Client: A phenylalanine on one loop of the target stands out at this site. How does the nanobody meet it?

The target is UPF0102 protein DCY97_11810, from Bacteroidota: MSEHNETGKIGEEVAREFLIKKGYRILDVNWRYNFKEIDIVAQQNNTMVFVEVKTRATLAFELPQEAVTLKKMRHLVYAADAYLTQKHLDLNSRFDIVTVLAAEPFRVLEHLEDAFRPNELL

The starting nanobody is: EVQLVESGGGLVQAGGSLRLSCAASGFTFSNSLLGWYRQAPGKQRVVVASIDLEGGTNYPDSVKGRFTISRDNAKNTVYLQMNSLKPEDTAVYYCAKAFDYRLGASHWGQGTQVTVSS

Consultant: Every structure here is a model, and every effect on binding is predicted rather than measured. Numbering runs sequentially along each chain, without an antibody scheme.

That phenylalanine is target F61, surrounded by binder L33, Y37, S50, A96 and A98. Nearby, binder N31 in CDR1 and L53 in CDR2 form backbone hydrogen bonds with a target strand, at H111 and L109 respectively.

Client: What happens in round 1, with L53F in CDR2 and F99W and G104Y in CDR3?

Consultant: Predicted affinity decreases sharply. Binder L53 originally fits against target F18, V108, L109 and E110, while binder F99 and G104 make little contact. All three side chains grow, so crowding is plausible, but no reliable pose emerges to show it.

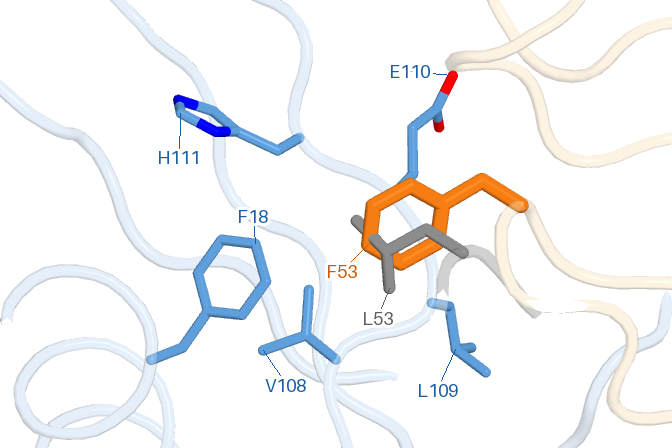
L53F beside target F18 and V108 through H111, with the old side chain gray, the new one orange and target residues blue. In every panel, a dashed line is a polar contact in that particular model; some don't hold up in repeat predictions, and the text doesn't count them.

Client: Round 2 tries L33V, D52M and Y101F, one in each CDR. How does it fare?

Consultant: It ranks far worse than the start, with no dependable pose. In the start, binder L33 touches target F61 and L109, binder D52 forms a salt bridge with target R107, and binder Y101 lies against target K54, A67, I97 and T99. Losing the leucine's reach, the charge or the hydroxyl could each matter.

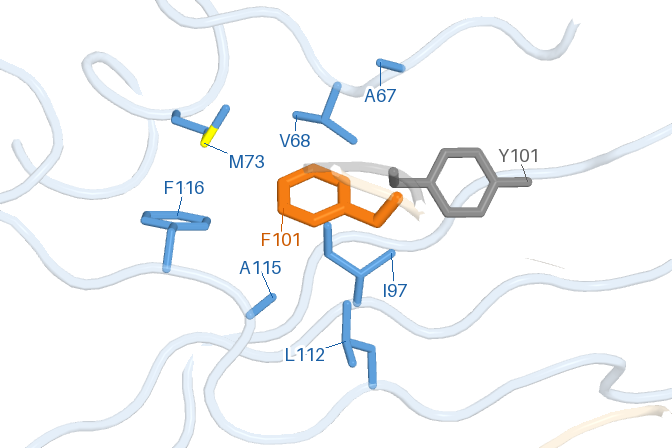
Y101F among target A67, V68, M73, I97 and L112.

Client: And round 3, S50Q in CDR2 with R102L in CDR3?

Consultant: The ranking is essentially unchanged, so the start remains the current lead. Binder Q50 touches target F61, as serine does. Binder 102 gives up a salt bridge to target E120 and backbone bonds to target D114 and A115, resting instead on target M73. Nonpolar packing may offset those polar losses.

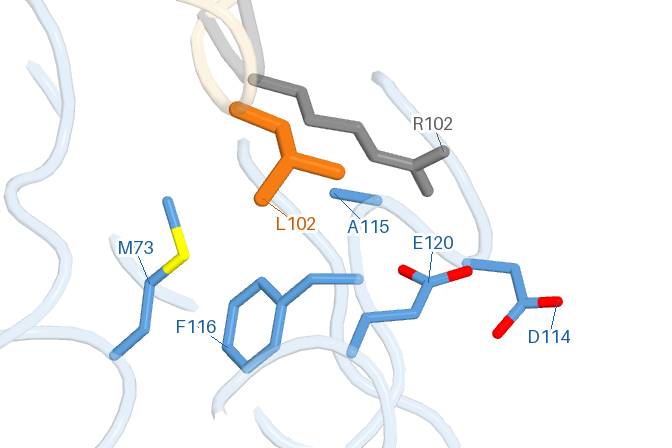
R102L with target M73, D114, A115, F116 and E120.

Client: What about L34W in CDR1 with A98V and R102M in CDR3, in round 4?

Consultant: That brings a large decrease in predicted affinity. Binder A98 originally sits against target F61, which binder L34 only grazes, and methionine cannot keep binder R102's salt bridge. Extra bulk near the ring may be the trouble, though the variant cannot be placed reliably.

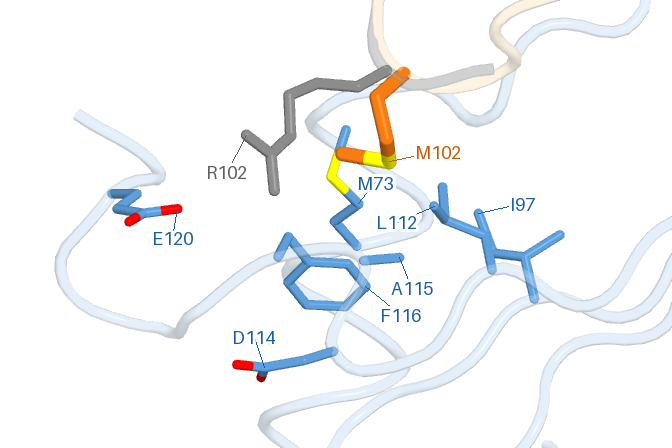
R102M near target M73, D114, A115 and E120.

Client: Round 5 combines N58M in CDR2 with G104R and S106Y in CDR3. What follows?

Consultant: It ranks better and becomes the current lead. Binder S106 offers a hydrogen bond to the backbone of target F61; tyrosine instead lies against target F61, E62 and P64 and bonds to the E62 backbone. Binder M58 keeps target L59 and adds A60, while binder R104 makes only glancing contact. The tyrosine's broader coverage may help, but it is not tested alone.

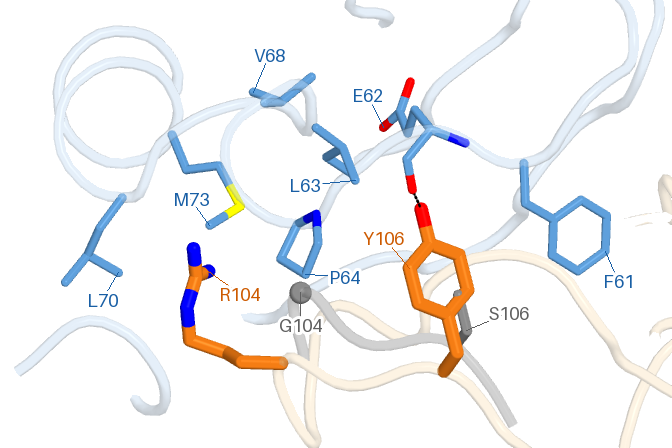
S106Y and G104R near target F61, E62, P64 and V68, with the old binder laid onto the new pose.

Client: How does round 6 go, with L33R and L34Q in CDR1 and K97V in CDR3?

Consultant: It ranks far worse than the current lead and finds no convincing pose. In the lead, binder L33 rests against target F61 and E110, while binder L34 and K97 only brush that ring. Arginine's charge may be poorly suited to such a sheltered spot.

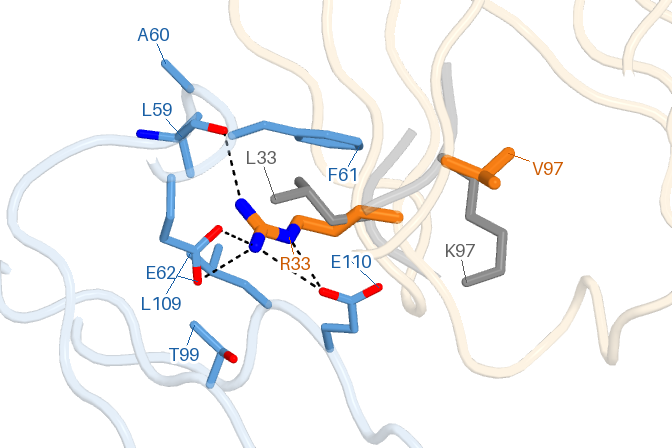
L33R and K97V near target L59, F61, L109 and E110.

Client: And L33V with Y101L in round 7?

Consultant: Predicted affinity drops steeply. The lead's Y101 nestles among target A67, V68, M73, I97, L112 and A115 and bonds to the V68 backbone. Leucine lacks both ring and hydroxyl, but the new pose is uncertain, and shortening binder L33 could equally be responsible.

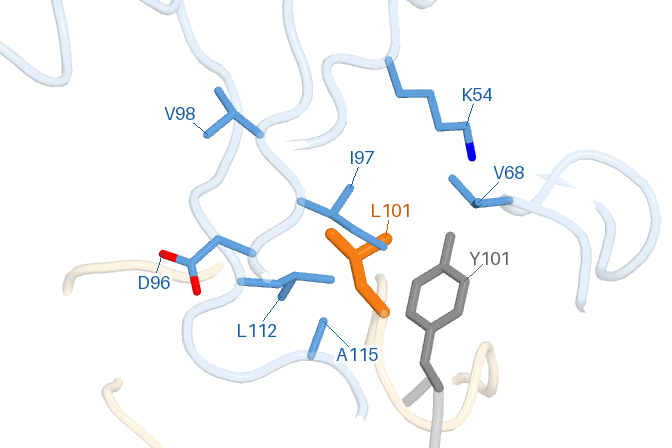
Y101L near target V68, I97, L112 and A115, with the variant laid onto the earlier design's pose.

Client: Round 8 has L33Y, F99Y and R102P. Where does it land?

Consultant: It ranks worse. Binder Y33 reaches target L59 and L109 but no longer packs against F61. Binder 99 keeps target A67 and loses P64, and binder P102 touches target M73 in place of salt bridges to D114 and E120. Losing the ring contact or the charge pairs may outweigh the gains.

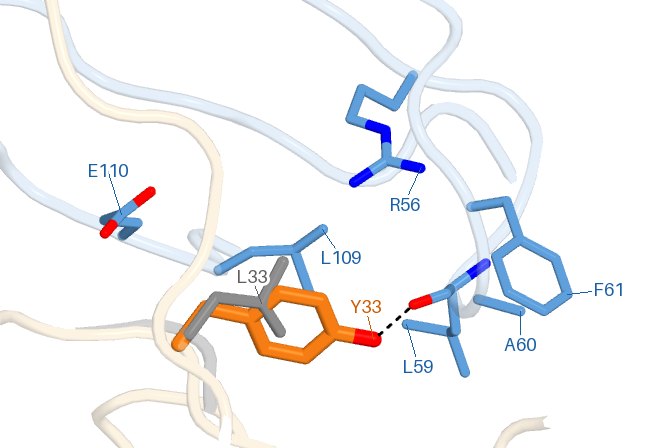
L33Y with target L59, F61, L109 and E110.

Client: What of round 9, with L33F, R102P and the CDR2 mutation G56S?

Consultant: Expected affinity decreases greatly, and no trustworthy pose remains. Binder G56 hardly meets the target in the lead. A bulky ring beside target F61 and the removal of binder R102's charge are possible causes.

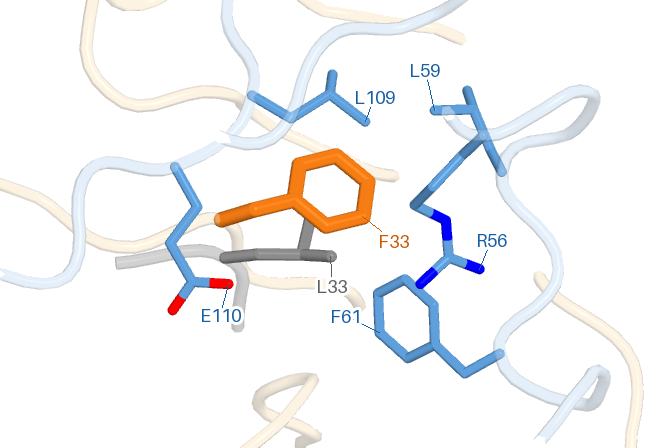
L33F beside target R56, L59, F61, L109 and E110.

Client: And round 10, with L33T, F99Y and R104M?

Consultant: This one ranks far worse. Binder T33 bonds to the backbone of target L109 but gives up packing against F61 and E110, and binder L53 loses its own backbone bond to target L109. Binder Y99 retains target A67, and binder 104 stays peripheral. A small polar residue at 33 may disturb the fit to both loop and strand.

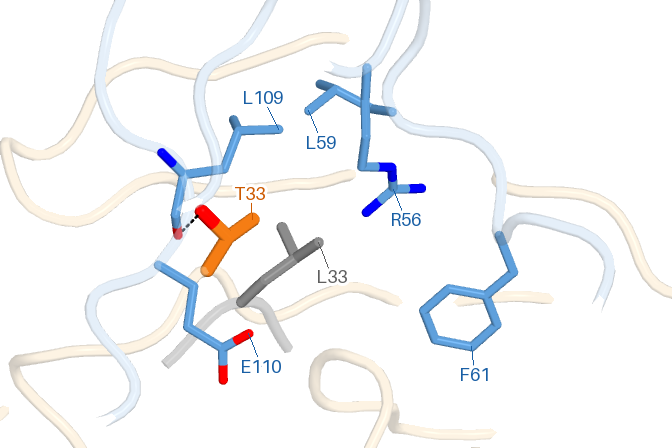
L33T near target L59, F61, L109 and E110.

Client: Round 11 pairs L33V with R102H. What is the result?

Consultant: Predicted affinity falls a long way, with no settled pose. Valine may not reach target F61 as leucine does, and the shorter, mostly neutral histidine is unlikely to reproduce arginine's salt bridges to target D114 and E120.

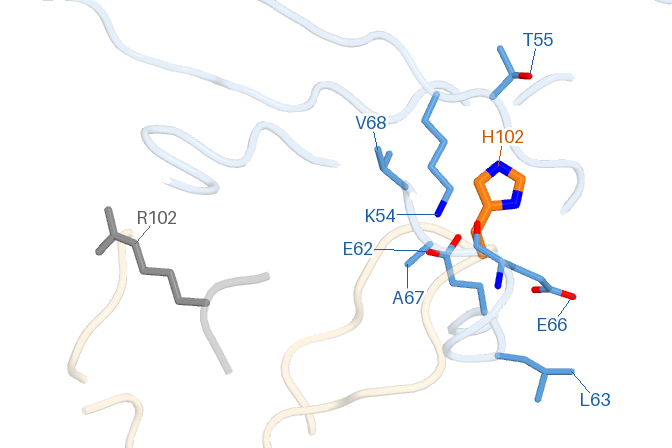
R102H near target K54, E62, E66 and V68, with the variant laid onto the earlier design's pose.

Client: How about T57Y and M58D in CDR2, with A98G, in round 12?

Consultant: Predicted affinity increases, and all three mutations enter the current lead. Binder D58 keeps target L59 but loses A60. Before and after, binder 57 only skims target L59 and R107, and binder 98 only skims target F61 and E110. These contacts do not explain the gain.

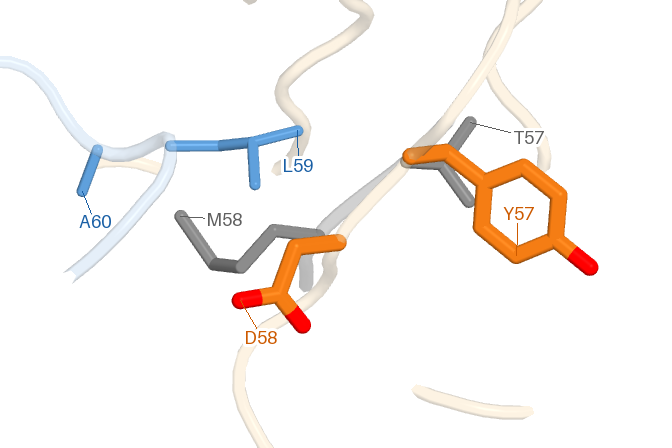
M58D and T57Y beside target L59 and A60.

Client: What do D58E and F99Y do in round 13?

Consultant: The pair ranks better and is carried forward. Binder E58, one carbon longer, keeps target L59, adds T58 and hydrogen-bonds to the L59 backbone. Binder Y99 leaves target A67 and just grazes L112. Glutamate's reach looks helpful, although this round cannot separate the two mutations.

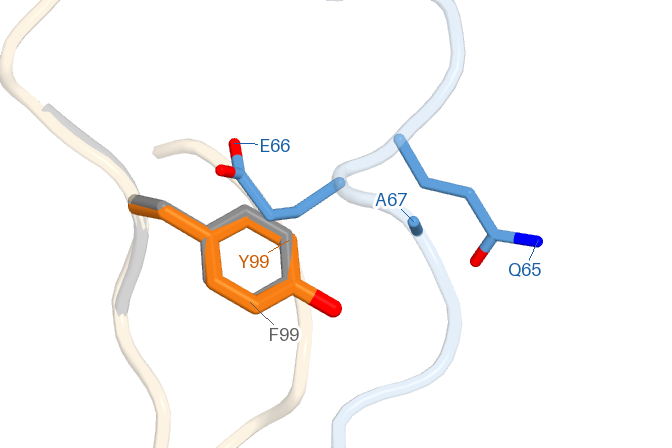
F99Y with target Q65, E66 and A67.

Client: Round 14 brings L53R and E54D in CDR2, plus Y106F. How does it compare?

Consultant: It ranks far worse than the current lead. Binder R53 keeps the backbone bond to target L109 but loses packing against E110, and binder 54 remains marginal. Binder F106 still covers target F61 and E62 but has no hydroxyl for the E62 backbone. Either loss could contribute.

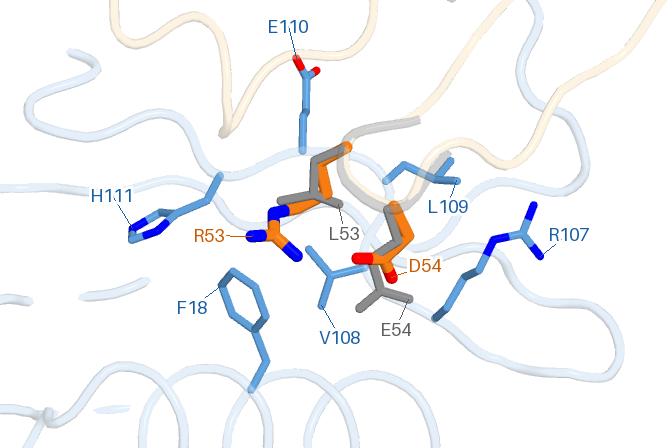
L53R and E54D beside target F18 and R107 through H111.

Client: And E54D, E58H and Y99H in round 15?

Consultant: Modelled affinity decreases sharply. Binder H58 still touches target L59, but the backbone bond and the T58 contact disappear, as does binder L33's packing against target L59. Binder H99 picks up target A67, and binder D54 has no stable partner. A looser hold on the target loop may be the cost.

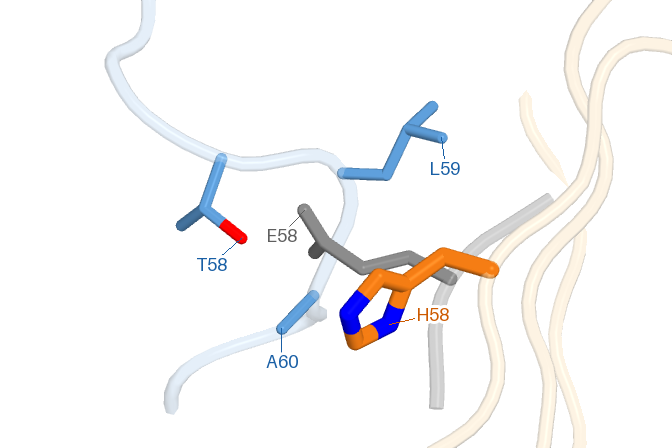
E58H next to target T58, L59 and A60.

Client: Round 16 has S32E in CDR1, L53V, and A96S in CDR3. What happens?

Consultant: The design ranks worse. Binder S32 scarcely touches the target, whereas E32 puts a negative charge near target E110. Binder V53 and S96 keep their predecessors' partners, so repulsion is a reasonable suspect, though poorer nonpolar packing could contribute.

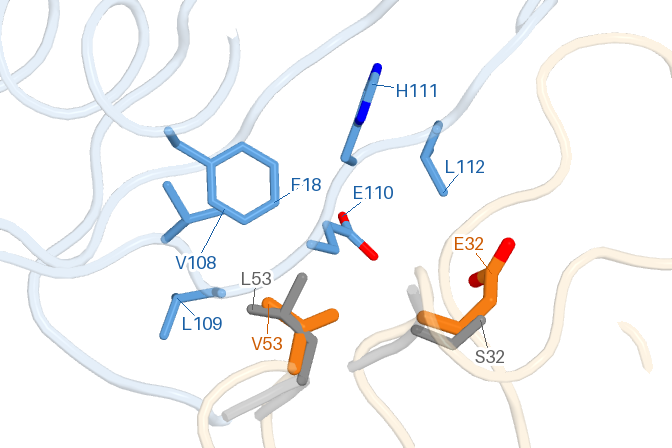
L53V and S32E with target F18 and V108 through L112.

Client: What comes of N31T and S50I in round 17?

Consultant: There is a large decrease in predicted affinity. Binder T31 keeps its backbone pairing with target H111 but loses the hydrogen bond to target K22. Binder 50 switches from target L59 to F61, and neighboring contacts with target T58, L59 and A60 drop away. The branched isoleucine may unsettle that loop.

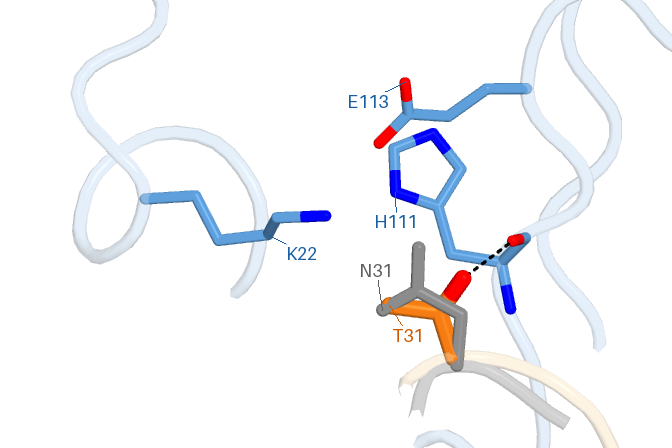
N31T near target K22, H111 and E113.

Client: And round 18, with S50W, G98F and Y106R?

Consultant: It ranks far worse, and the pose moves. Binder W50 still meets target L59 and binder F98 makes little contact, but binder R106 loses target F61 and E62. Binder L33 and framework Y37 also come away from target F61. Added bulk may displace the loop, and a new salt bridge from binder E58 to target R107 does not compensate.

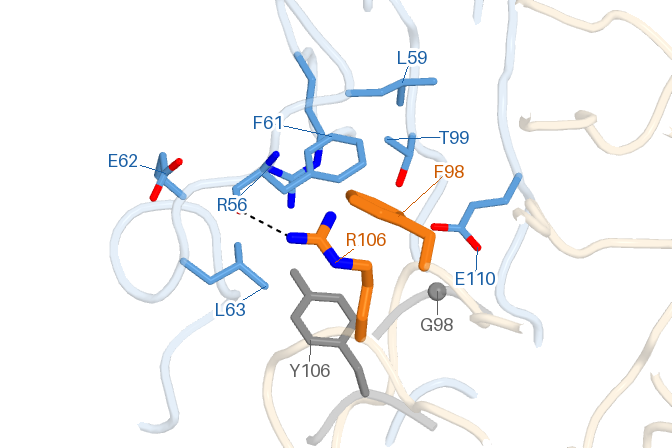
Y106R and G98F near target F61, E62, L63 and E110.

Client: How does round 19 turn out, with E54G, E58D and the CDR3 mutation L103T?

Consultant: The ranking holds about level, so the current lead stays. Binder 54 and 103 have little or no contact either way. Binder D58 loses target T58 and the L59 backbone bond, which suggests those contacts are not essential, unless the other mutations compensate.

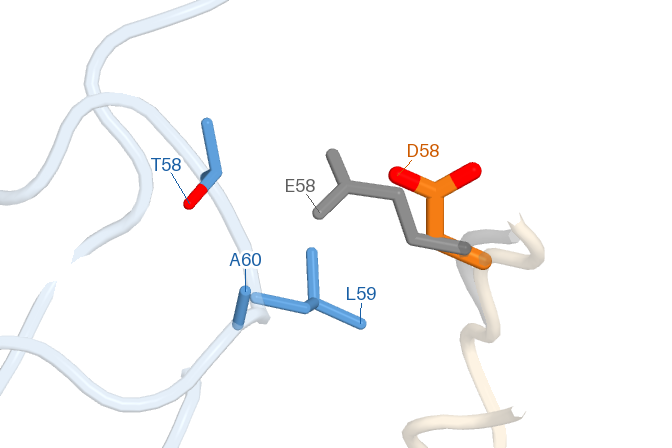
E58D beside target T58, L59 and A60.

Client: Which design ranks best overall?

Consultant: The one from round 13, which ranks far better than the start and has a confidently predicted interface. It carries T57Y, N58E, A98G, F99Y, G104R and S106Y.

Its sequence is: EVQLVESGGGLVQAGGSLRLSCAASGFTFSNSLLGWYRQAPGKQRVVVASIDLEGGYEYPDSVKGRFTISRDNAKNTVYLQMNSLKPEDTAVYYCAKGYDYRLRAYHWGQGTQVTVSS

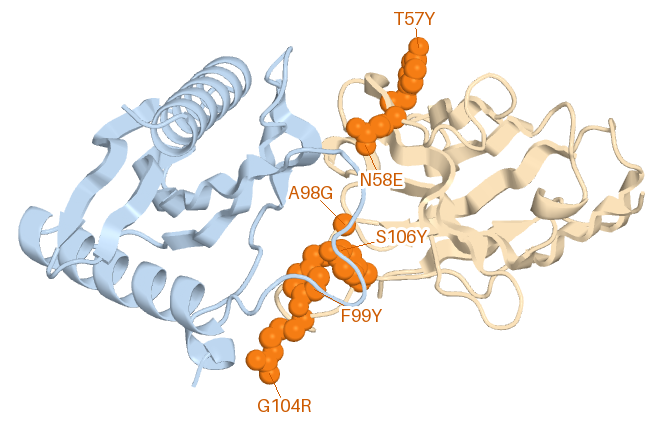
The whole final complex, with the target pale blue, the binder pale orange and side chains that differ from the start as orange spheres.

Client: So what does this target want from a binder?

Consultant: The predictions favor a close fit around target F61: leucine at binder 33, tyrosines at 37 and 106 that both pack and bond to the loop's backbone, and small residues at 96 and 98. Beside target L59, binder 58 accepts glutamate or aspartate.

Along the target strand, they favor binder N31 and L53 for backbone pairing and packing, with binder D52 opposite target R107. Binder Y101 covers the nonpolar patch of target M73, I97 and L112. Binder R102 pairs with target E120, although leucine is tolerated there alongside S50Q.

They disfavor replacing binder L33, L53, Y101 or Y106, enlarging binder 98, and placing an acid near target E110. Every round changes several residues together, so each preference is an inference from combinations.